The target is a nuclear transport factor 2 family protein from Lactococcus.

Target sequence: MKLPKHIEQLLAAQANFDSKAYAANFAETAVVTDEGETYRGPAEIETWNRMTNANYHTVYKPVNFDEEKNVLTVEVSGTFPGSPIVLHQHYIFDAAGKIIKWEVL

Starting nanobody, numbered sequentially along the chain: QVQLQESGGGSVQAGGSLRLSCVASGSTRMIIRMDWYRQAPGKQRELVAGINFADRPTYGDFVKGRFTISRDNAKNTVYLQMDSLKPEDTAVYYCAAKQYLSLISSVYYWGHGTQVTVSS

A model of the two together, with the target as the first chain:
């Protein structure tokens, strides 16, 4: 599966539960939207990823990437109720290829 | 389940200050946001202030710098410092908390409220 550079790096960081490396894939102006909450900029995104890692121990298994829509289909497992679950993660990139928007559809 | 207990309400003269506290207990893991709302008689409940777990606050427009929200993560407690109080701030103040249940679901919990009365 061929992935955009910063999605590939994001998944590698997540596999190591490395929230600093995870957040480094996001632009300074990036926004993560999750469960109706927004996390603005790499510092908040790092804190959000660290909290979910600590509580859910989330492991991502990429299933498919839709290049037209920039949607990654991922199987997510962890210690949360209902694991495993399939998510559709939507990405928007800046001109440098950094992530400026991340959301679950 | 999460239980929320407000305290610090009471009566104060206009221009005075109060500090509200809300303690979350029970299954408090993954509380991602705590809020203060208020409801005056005959009015709809309105957001006063909220704070996420990354400590970024938000405020209702009517606050205009008079109130400050903060939290103590180690104690599962959120505070509302209310300064320069006006009679129109008279209301029941409710604590609310948003908790992630899973990656795709969350729930809101509400406290019972604490009365704030500001006399002219």
């Amino acid at each position: 599966m061929k992935l955009p550079k910063h999605i590939e790096q994001l998944l590698a960081a997540q596999a190591n539960f490395d929230s600093k490396a995870y957040a480094a894939n996001f632009a300074e102006t990036a926004v993560v939207t999750d469960e109706g909450e927004t996390y603005r900029g790499p510092a908040e995104i790092e804190t959000w990823n660290r909290m979910t890692n600590a509580n859910y121990h989330t492991v991502y298994k990429p299933v498919n990437f839709d290049e037209e829509k920039n949607v990654l289909t991922v199987e997510v497992s962890g210690t949360f109720p209902g694991s495993p679950i399939v998510l559709h993660q939507h990405y928007i990139f800046d001109a440098a290829g950094k992530i400026i928007k991340w959301e679950v559809l | 389940q999460v239980q929320l207990q407000e305290s610090g309400g009471g009566s104060v003269q206009a221009g005075g200050s109060l500090r509200l506290s809300c303690v979350a207990s029970g299954s408090t893991r993954m509380i991602i946001r705590m809020d203060w709302y208020r409801q005056a008689p005959g009015k709809q409940r309105e957001l006063v202030a909220g704070i996420n777990f990354a400590d970024r606050p938000t405020y209702g427009d009517f606050v205009k710098g008079r109130f400050t929200i903060s939290r103590d993560n180690a104690k599962n407690t959120v505070y509302l410092q209310m300064d320069s109080l006006k009679p129109e701030d008279t209301a029941v103040y409710y604590c609310a908390a948003k908790q992630y249940l899973s990656l795709i679901s969350s729930v809101y919990y509400w406290g019972h409220g604490t009365q704030v009365t500001v006399s002219s």

All structures and binding outcomes here are computed predictions, and none has been tested by experiment.

## Design 1

Problem: Binder R33 in CDR1 forms a salt bridge with target E37, while S102 in CDR3 grazes target Y56, F80 and P81. Is R33S with S102G a predicted upgrade over the starting design?

Solution: No, it's a large downgrade. No reliable binding pose emerges. Losing the charge pair or loosening CDR3 with glycine could be responsible.

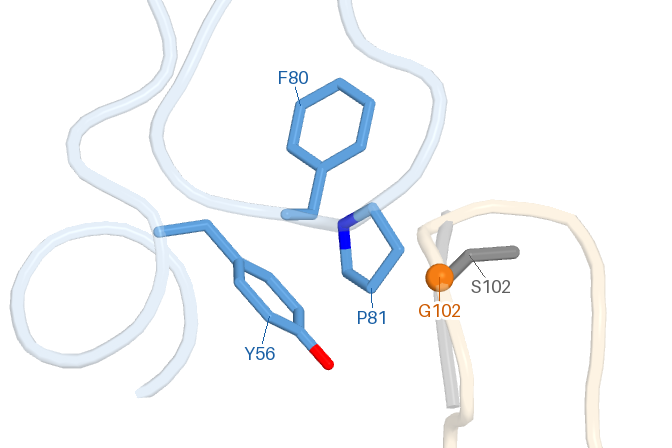
S102G beside target Y56, F80 and P81, with the old side chain gray, the new one orange and target residues blue. Dashes in these pictures mark polar contacts in a single prediction; the description keeps to bonds found in a majority of the models.

## Design 2

Problem: Binder N52 in CDR2 lightly touches target T38, Y39 and E44. Does the N52V variant still hold onto the target as well in the model?

Solution: No, it holds on far less well, with no dependable pose. Branched, nonpolar valine may fit poorly beside the target's polar strand.

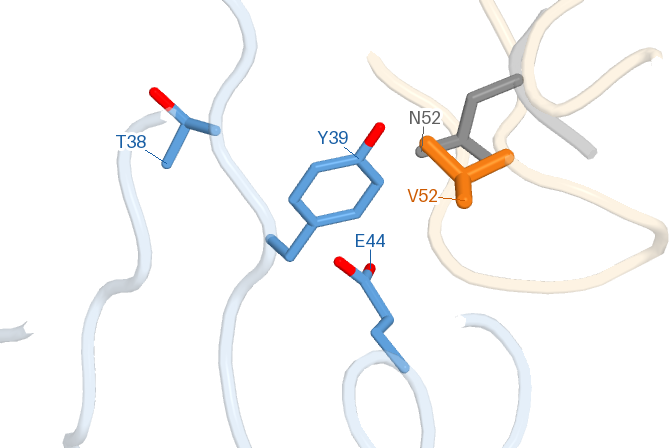
N52V beside target T38, Y39 and E44.

## Design 3

Problem: In CDR3, binder S102 grazes target Y56, F80 and P81, and I104 grazes target E35, I85 and L87. Is predicted binding gained or reduced with S102I plus I104M?

Solution: Greatly reduced. The model cannot place the binder confidently, and this pair alone cannot show which substitution is responsible.

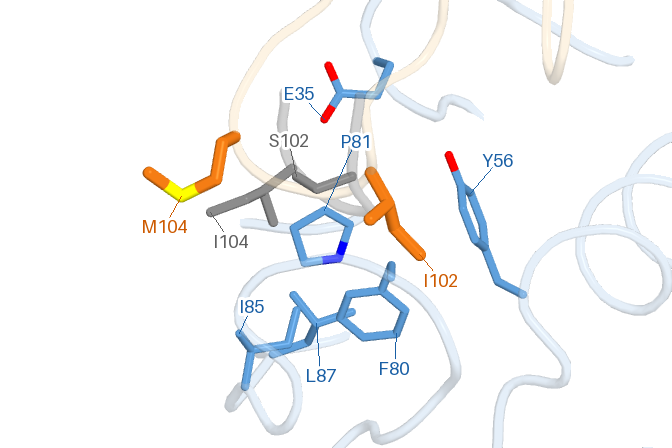
S102I and I104M among target E35, Y56, F80, P81, I85 and L87.

## Design 4

Problem: Binder T58 in CDR2 makes no steady target contact. Might the T58E variant be expected to bind more poorly?

Solution: No; binding should be similar. Glutamate also makes no lasting contact, which probably explains why its charge is tolerated. The starting design remains the running best.

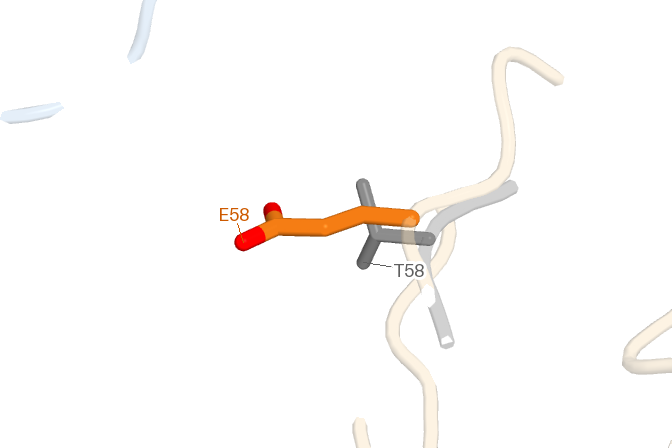
T58E, with no target residue close enough to draw.

## Design 5

Problem: Binder L101 in CDR3 brushes target Y56 and P81. Is L101A a predicted upgrade over the running best?

Solution: No, it's a sideways move. Alanine brushes the same residues, though binder Y100 loses a hydrogen bond to the target D34 backbone. The leucine's bulk apparently contributes little.

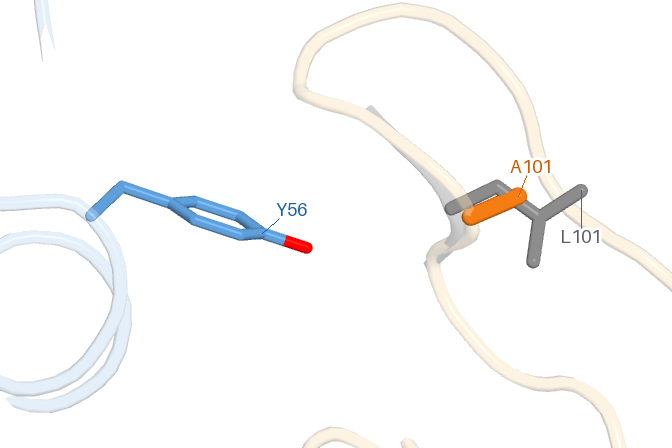
L101A beside target Y56.

## Design 6

Problem: Binder Y100 in CDR3 hydrogen-bonds to target D34 and Y39 and rests against E35. Does the Y100G variant still hold on as well in the model?

Solution: Yes, about as well. The tyrosine's contacts vanish, but glycine's backbone bonds to target Y56, and binder N52 bonds to the target T38 backbone. These gains may offset the losses.

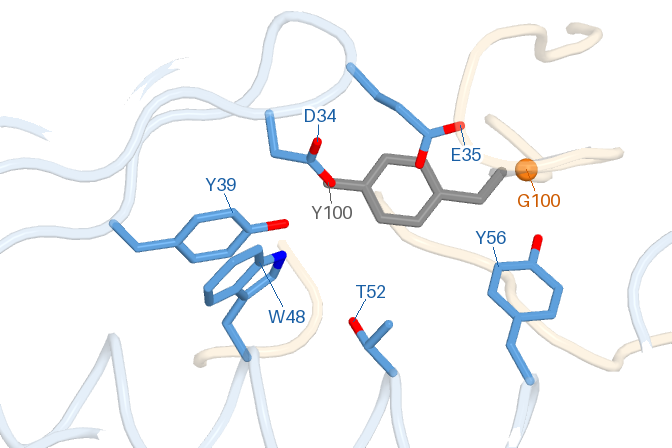
Y100G among target D34, E35, Y39 and Y56.

## Design 7

Problem: Binder F53 in CDR2 lies against target Y39, T47, W48 and M51. Is predicted binding gained or reduced with F53M?

Solution: Gained. Methionine keeps all those contacts but T47, while binder R29 and N52 gain hydrogen bonds to the target backbone at N55 and T38, respectively. A flexible hydrophobic chain may settle between helix and strand better than a rigid ring. F53M joins the running best.

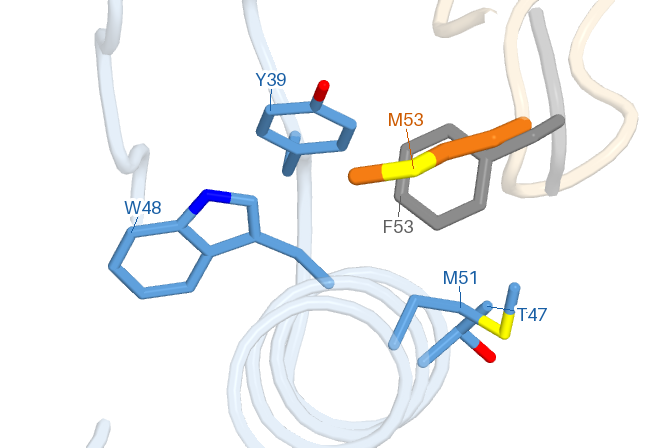
F53M among target Y39, T47, W48 and M51.

## Design 8

Problem: Binder S102 only skims target Y56, F80 and P81. Might S102I on its own be expected to bind more poorly than the running best?

Solution: Yes, much poorer binding is expected. Isoleucine packs against target Y56 and F80, but binder L103 loses target Y56 and binder Y100 loses a hydrogen bond to target D34. The added bulk probably displaces its neighbors, which could also explain Design 3.

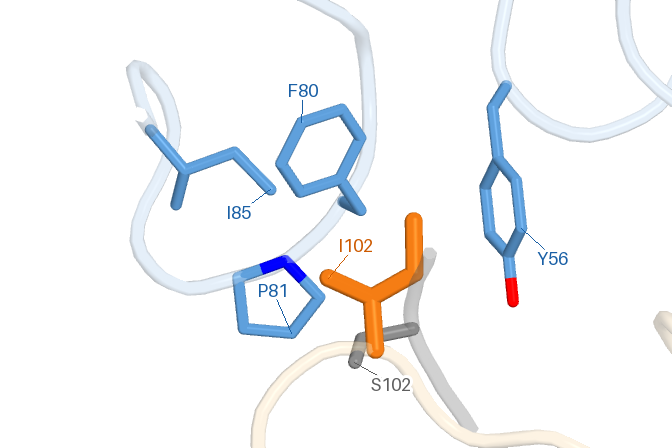
S102I beside target Y56, F80, P81 and I85.

## Design 9

Problem: Binder R29 in CDR1 hydrogen-bonds to target N55, and M53 nestles against target Y39, W48 and M51. Is R29S with M53W a predicted upgrade?

Solution: No, it's a downgrade. Serine makes no steady contact, and tryptophan keeps target W48 and M51 but loses Y39. The large ring may fit badly, although the two effects are not separated here.

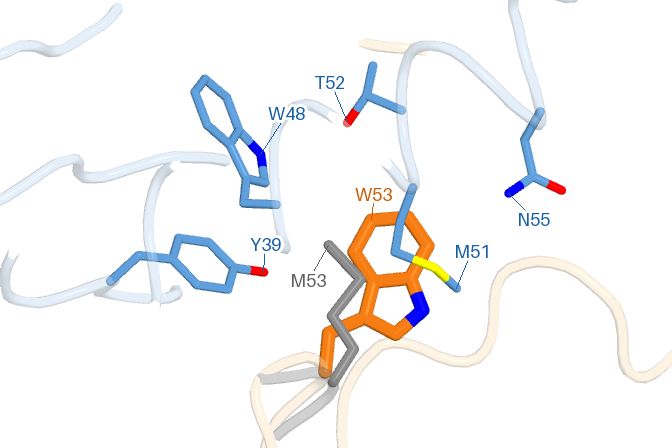
M53W among target Y39, W48 and M51.

## Design 10

Problem: Binder M30 in CDR1 rests on target N55 and Y56. Does the M30F variant still hold on as well in the model?

Solution: Yes, and even better. Phenylalanine keeps both contacts and adds target M51 and T52. Its broad, flat ring likely covers this helical surface more fully. M30F is carried forward.

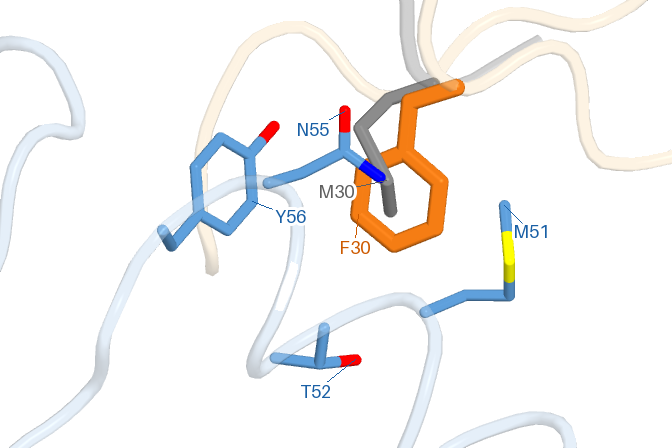
M30F against target M51, T52, N55 and Y56.

## Design 11

Problem: Binder Y100 hydrogen-bonds to target D34, Y39 and, through its backbone, Y56, and it touches E35. Is predicted binding gained or reduced with Y100R?

Solution: Gained. Arginine forms a salt bridge with target D34, packs against E35 and Y56, and keeps the backbone bond. A long, positive side chain plausibly suits this acidic patch. Y100R enters the running best.

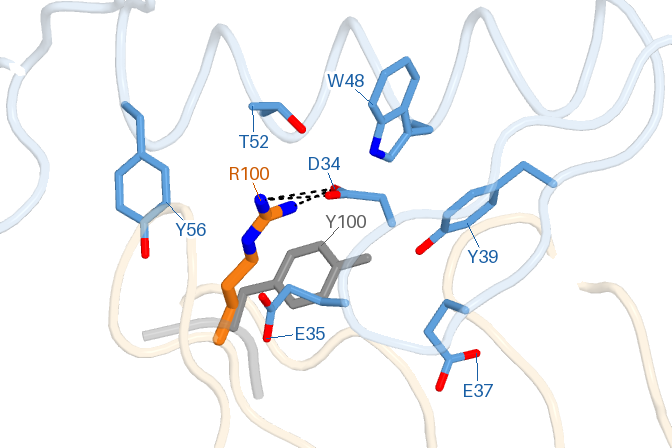
Y100R among target D34, E35, E37, Y39 and Y56.

## Design 12

Problem: Binder T28 in CDR1 has no lasting contact with the target. Might the T28V variant be expected to bind more poorly?

Solution: No; binding should be similar. Valine is about the same size and also makes no steady contact, so the hydroxyl seems dispensable.

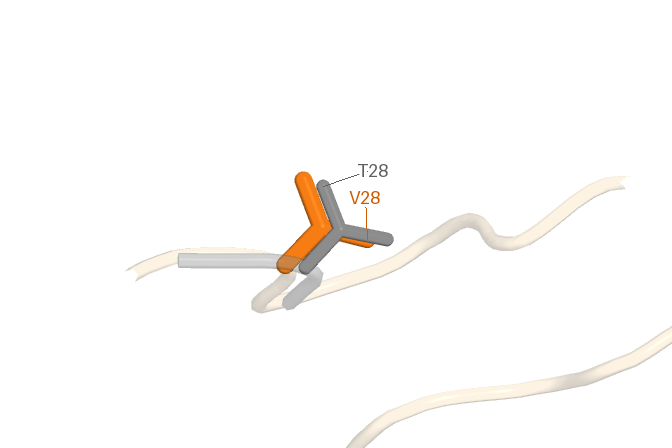
T28V, with no target residue near enough to show.

## Design 13

Problem: Binder R100 pairs with target D34 and contacts E35 and Y56. Is R100V a predicted upgrade over the running best?

Solution: No, it's a large downgrade. Valine still touches target E35 and Y56 but loses the salt bridge and the backbone bond to Y56, while binder S106 loses its bonds to target E35. Since glycine was tolerated here, valine's branching may distort CDR3 in addition to removing the charge.

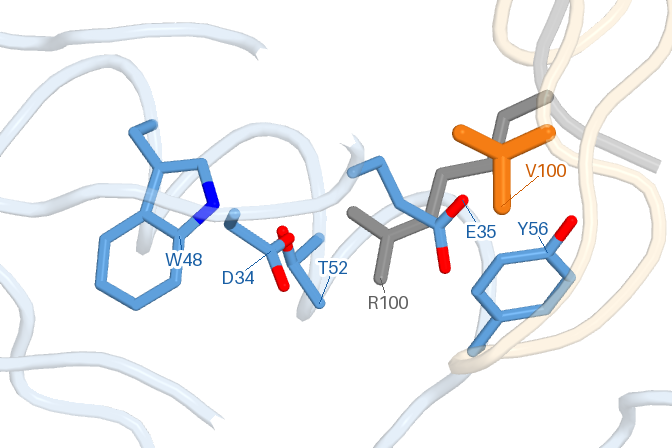
R100V beside target D34, E35 and Y56.

## Design 14

Problem: Binder T58 still has no steady target contact. Does T58E, made on the present running best, hold on as well in the model?

Solution: Yes, just as well. Glutamate again finds no partner, and contacts elsewhere in CDR2 shift without evident effect. It is not kept.

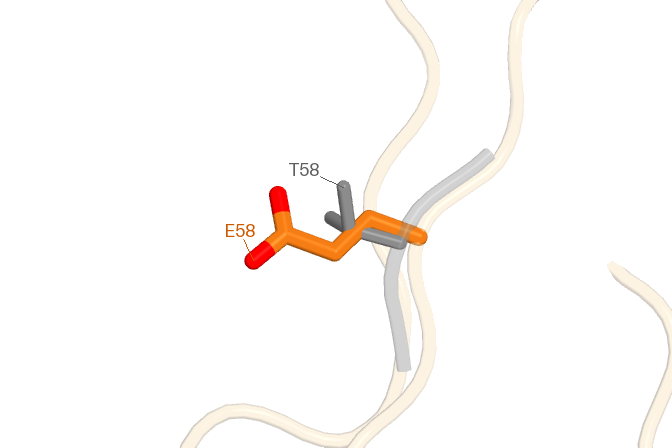
T58E, with no target residue within drawing range.

## Design 15

Problem: Binder I32 in CDR1 touches target E37, and L103 in CDR3 sits against target V76, F80 and L87. Is predicted binding gained or reduced with I32F plus L103A?

Solution: Sharply reduced, with no trustworthy pose. Alanine may leave the hydrophobic patch unfilled, or phenylalanine may crowd target E37; neither is tested alone.

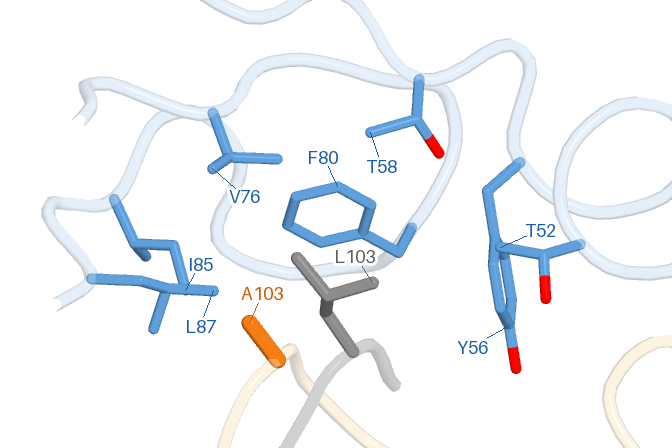
L103A among target Y56, V76, F80, I85 and L87.

## Design 16

Problem: Binder M34 in CDR1 makes no steady target contact. Might the M34R variant be expected to bind more poorly?

Solution: No; binding should be similar. Arginine makes no steady contact either. Binder R56 gains a bond to the target T38 backbone, while binder R29 loses some contact with target N55, perhaps balancing out. The running best is unchanged.

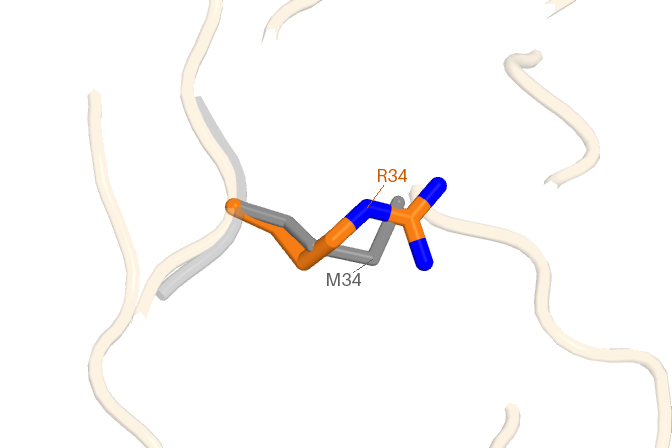
M34R, with no target residue close enough to draw.

## Design 17

Problem: Binder R29 hydrogen-bonds to and packs against target N55, while M34 has no steady contact. Is R29S with M34R a predicted upgrade?

Solution: Yes, it's an upgrade, and both substitutions are kept. Serine only grazes target N55, and R34 finds no partner, so their contacts do not explain the gain. Because M34R alone was neutral, R29S appears helpful, at least alongside it. That makes M53W the likelier cause in Design 9.

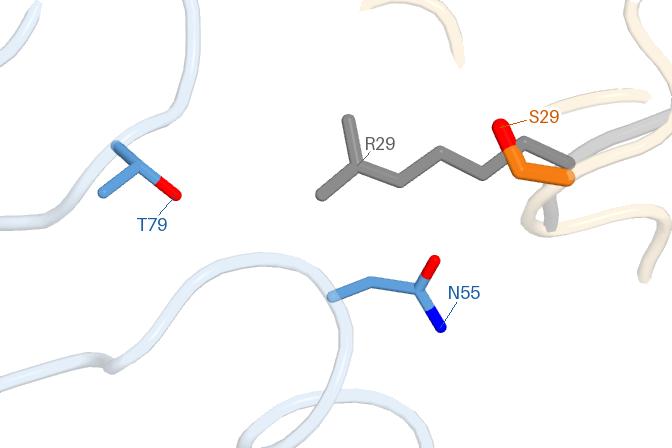
R29S near target N55 and T79.

## Design 18

Problem: Binder F30 covers target M51, T52, N55 and Y56. Does the F30H variant still hold on as well in the model?

Solution: No, it holds on far less well. Histidine hydrogen-bonds to target N55 and touches Y56 but loses M51 and T52. A smaller, polar ring seems a poor replacement for hydrophobic coverage.

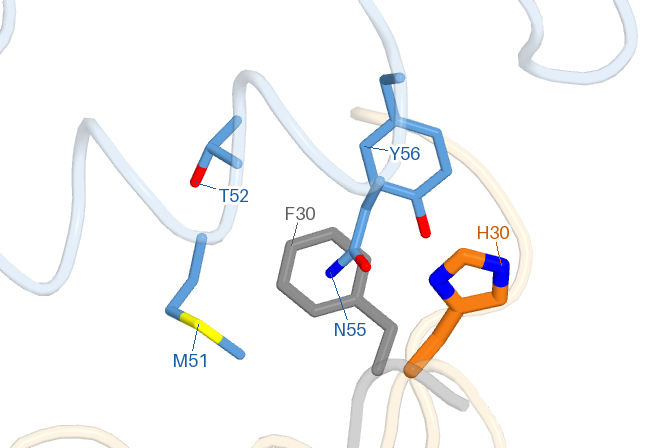
F30H against target M51, T52, N55 and Y56.

## Design 19

Problem: Binder F30 spans the target helix at M51, T52, N55 and Y56. Is predicted binding gained or reduced with F30M, which restores the original residue?

Solution: Greatly reduced. Methionine reaches only target N55 and Y56. As with histidine, binder S102 also loses its backbone bond to target Y56. Hydrophobicity without the broad ring appears insufficient.

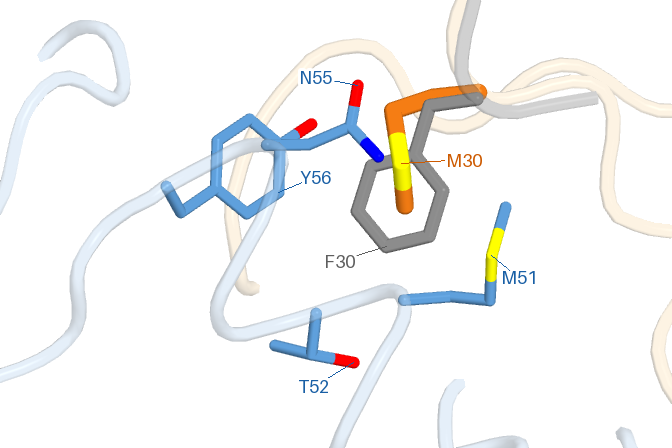
F30M against target M51, T52, N55 and Y56.

## The overall best

Design 17 is the overall best, carrying R29S, M30F, M34R, F53M and Y100R. It has a confidently modeled interface and is predicted to bind far better than the starting nanobody.

Final sequence: QVQLQESGGGSVQAGGSLRLSCVASGSTSFIIRRDWYRQAPGKQRELVAGINMADRPTYGDFVKGRFTISRDNAKNTVYLQMDSLKPEDTAVYYCAAKQRLSLISSVYYWGHGTQVTVSS

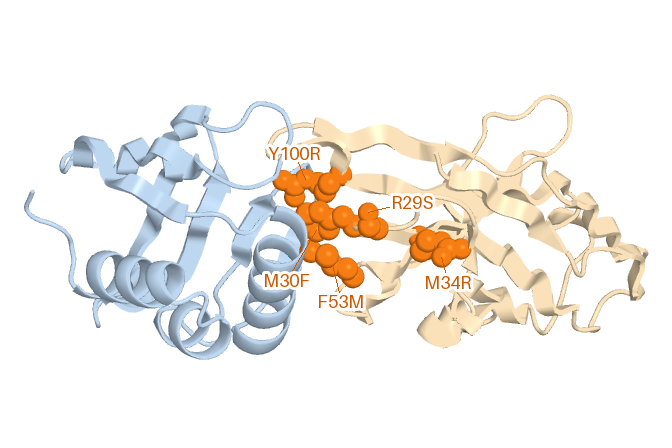
The final complex, with the target pale blue, the binder pale orange and side chains that differ from the start as orange spheres.

## What the target wants

The predictions favor hydrophobic side chains of the right shape against the target's helical face: phenylalanine at binder position 30, covering target M51, T52, N55 and Y56, and flexible methionine at 53, against target Y39, W48 and M51. Binder L103 and I104 cover a second hydrophobic patch at target V76, F80, I85 and L87, though neither is varied alone.

The target's acidic residues are met by positive charges. Binder R100 pairs with target D34, binder R33 and K98 with target E37, and binder R56 with target E44; of these, only position 100 is tested in isolation. Small polar residues add hydrogen bonds, from binder N52 to target T38, S102 to target Y56, and S106 to target E35.

The predictions disfavor branched hydrophobic residues at binder positions 52, 100 and 102, histidine or methionine at 30, and probably tryptophan at 53. Positions 28, 58 and 101 tolerate the substitutions tried, while serine at 29 is favored together with arginine at 34.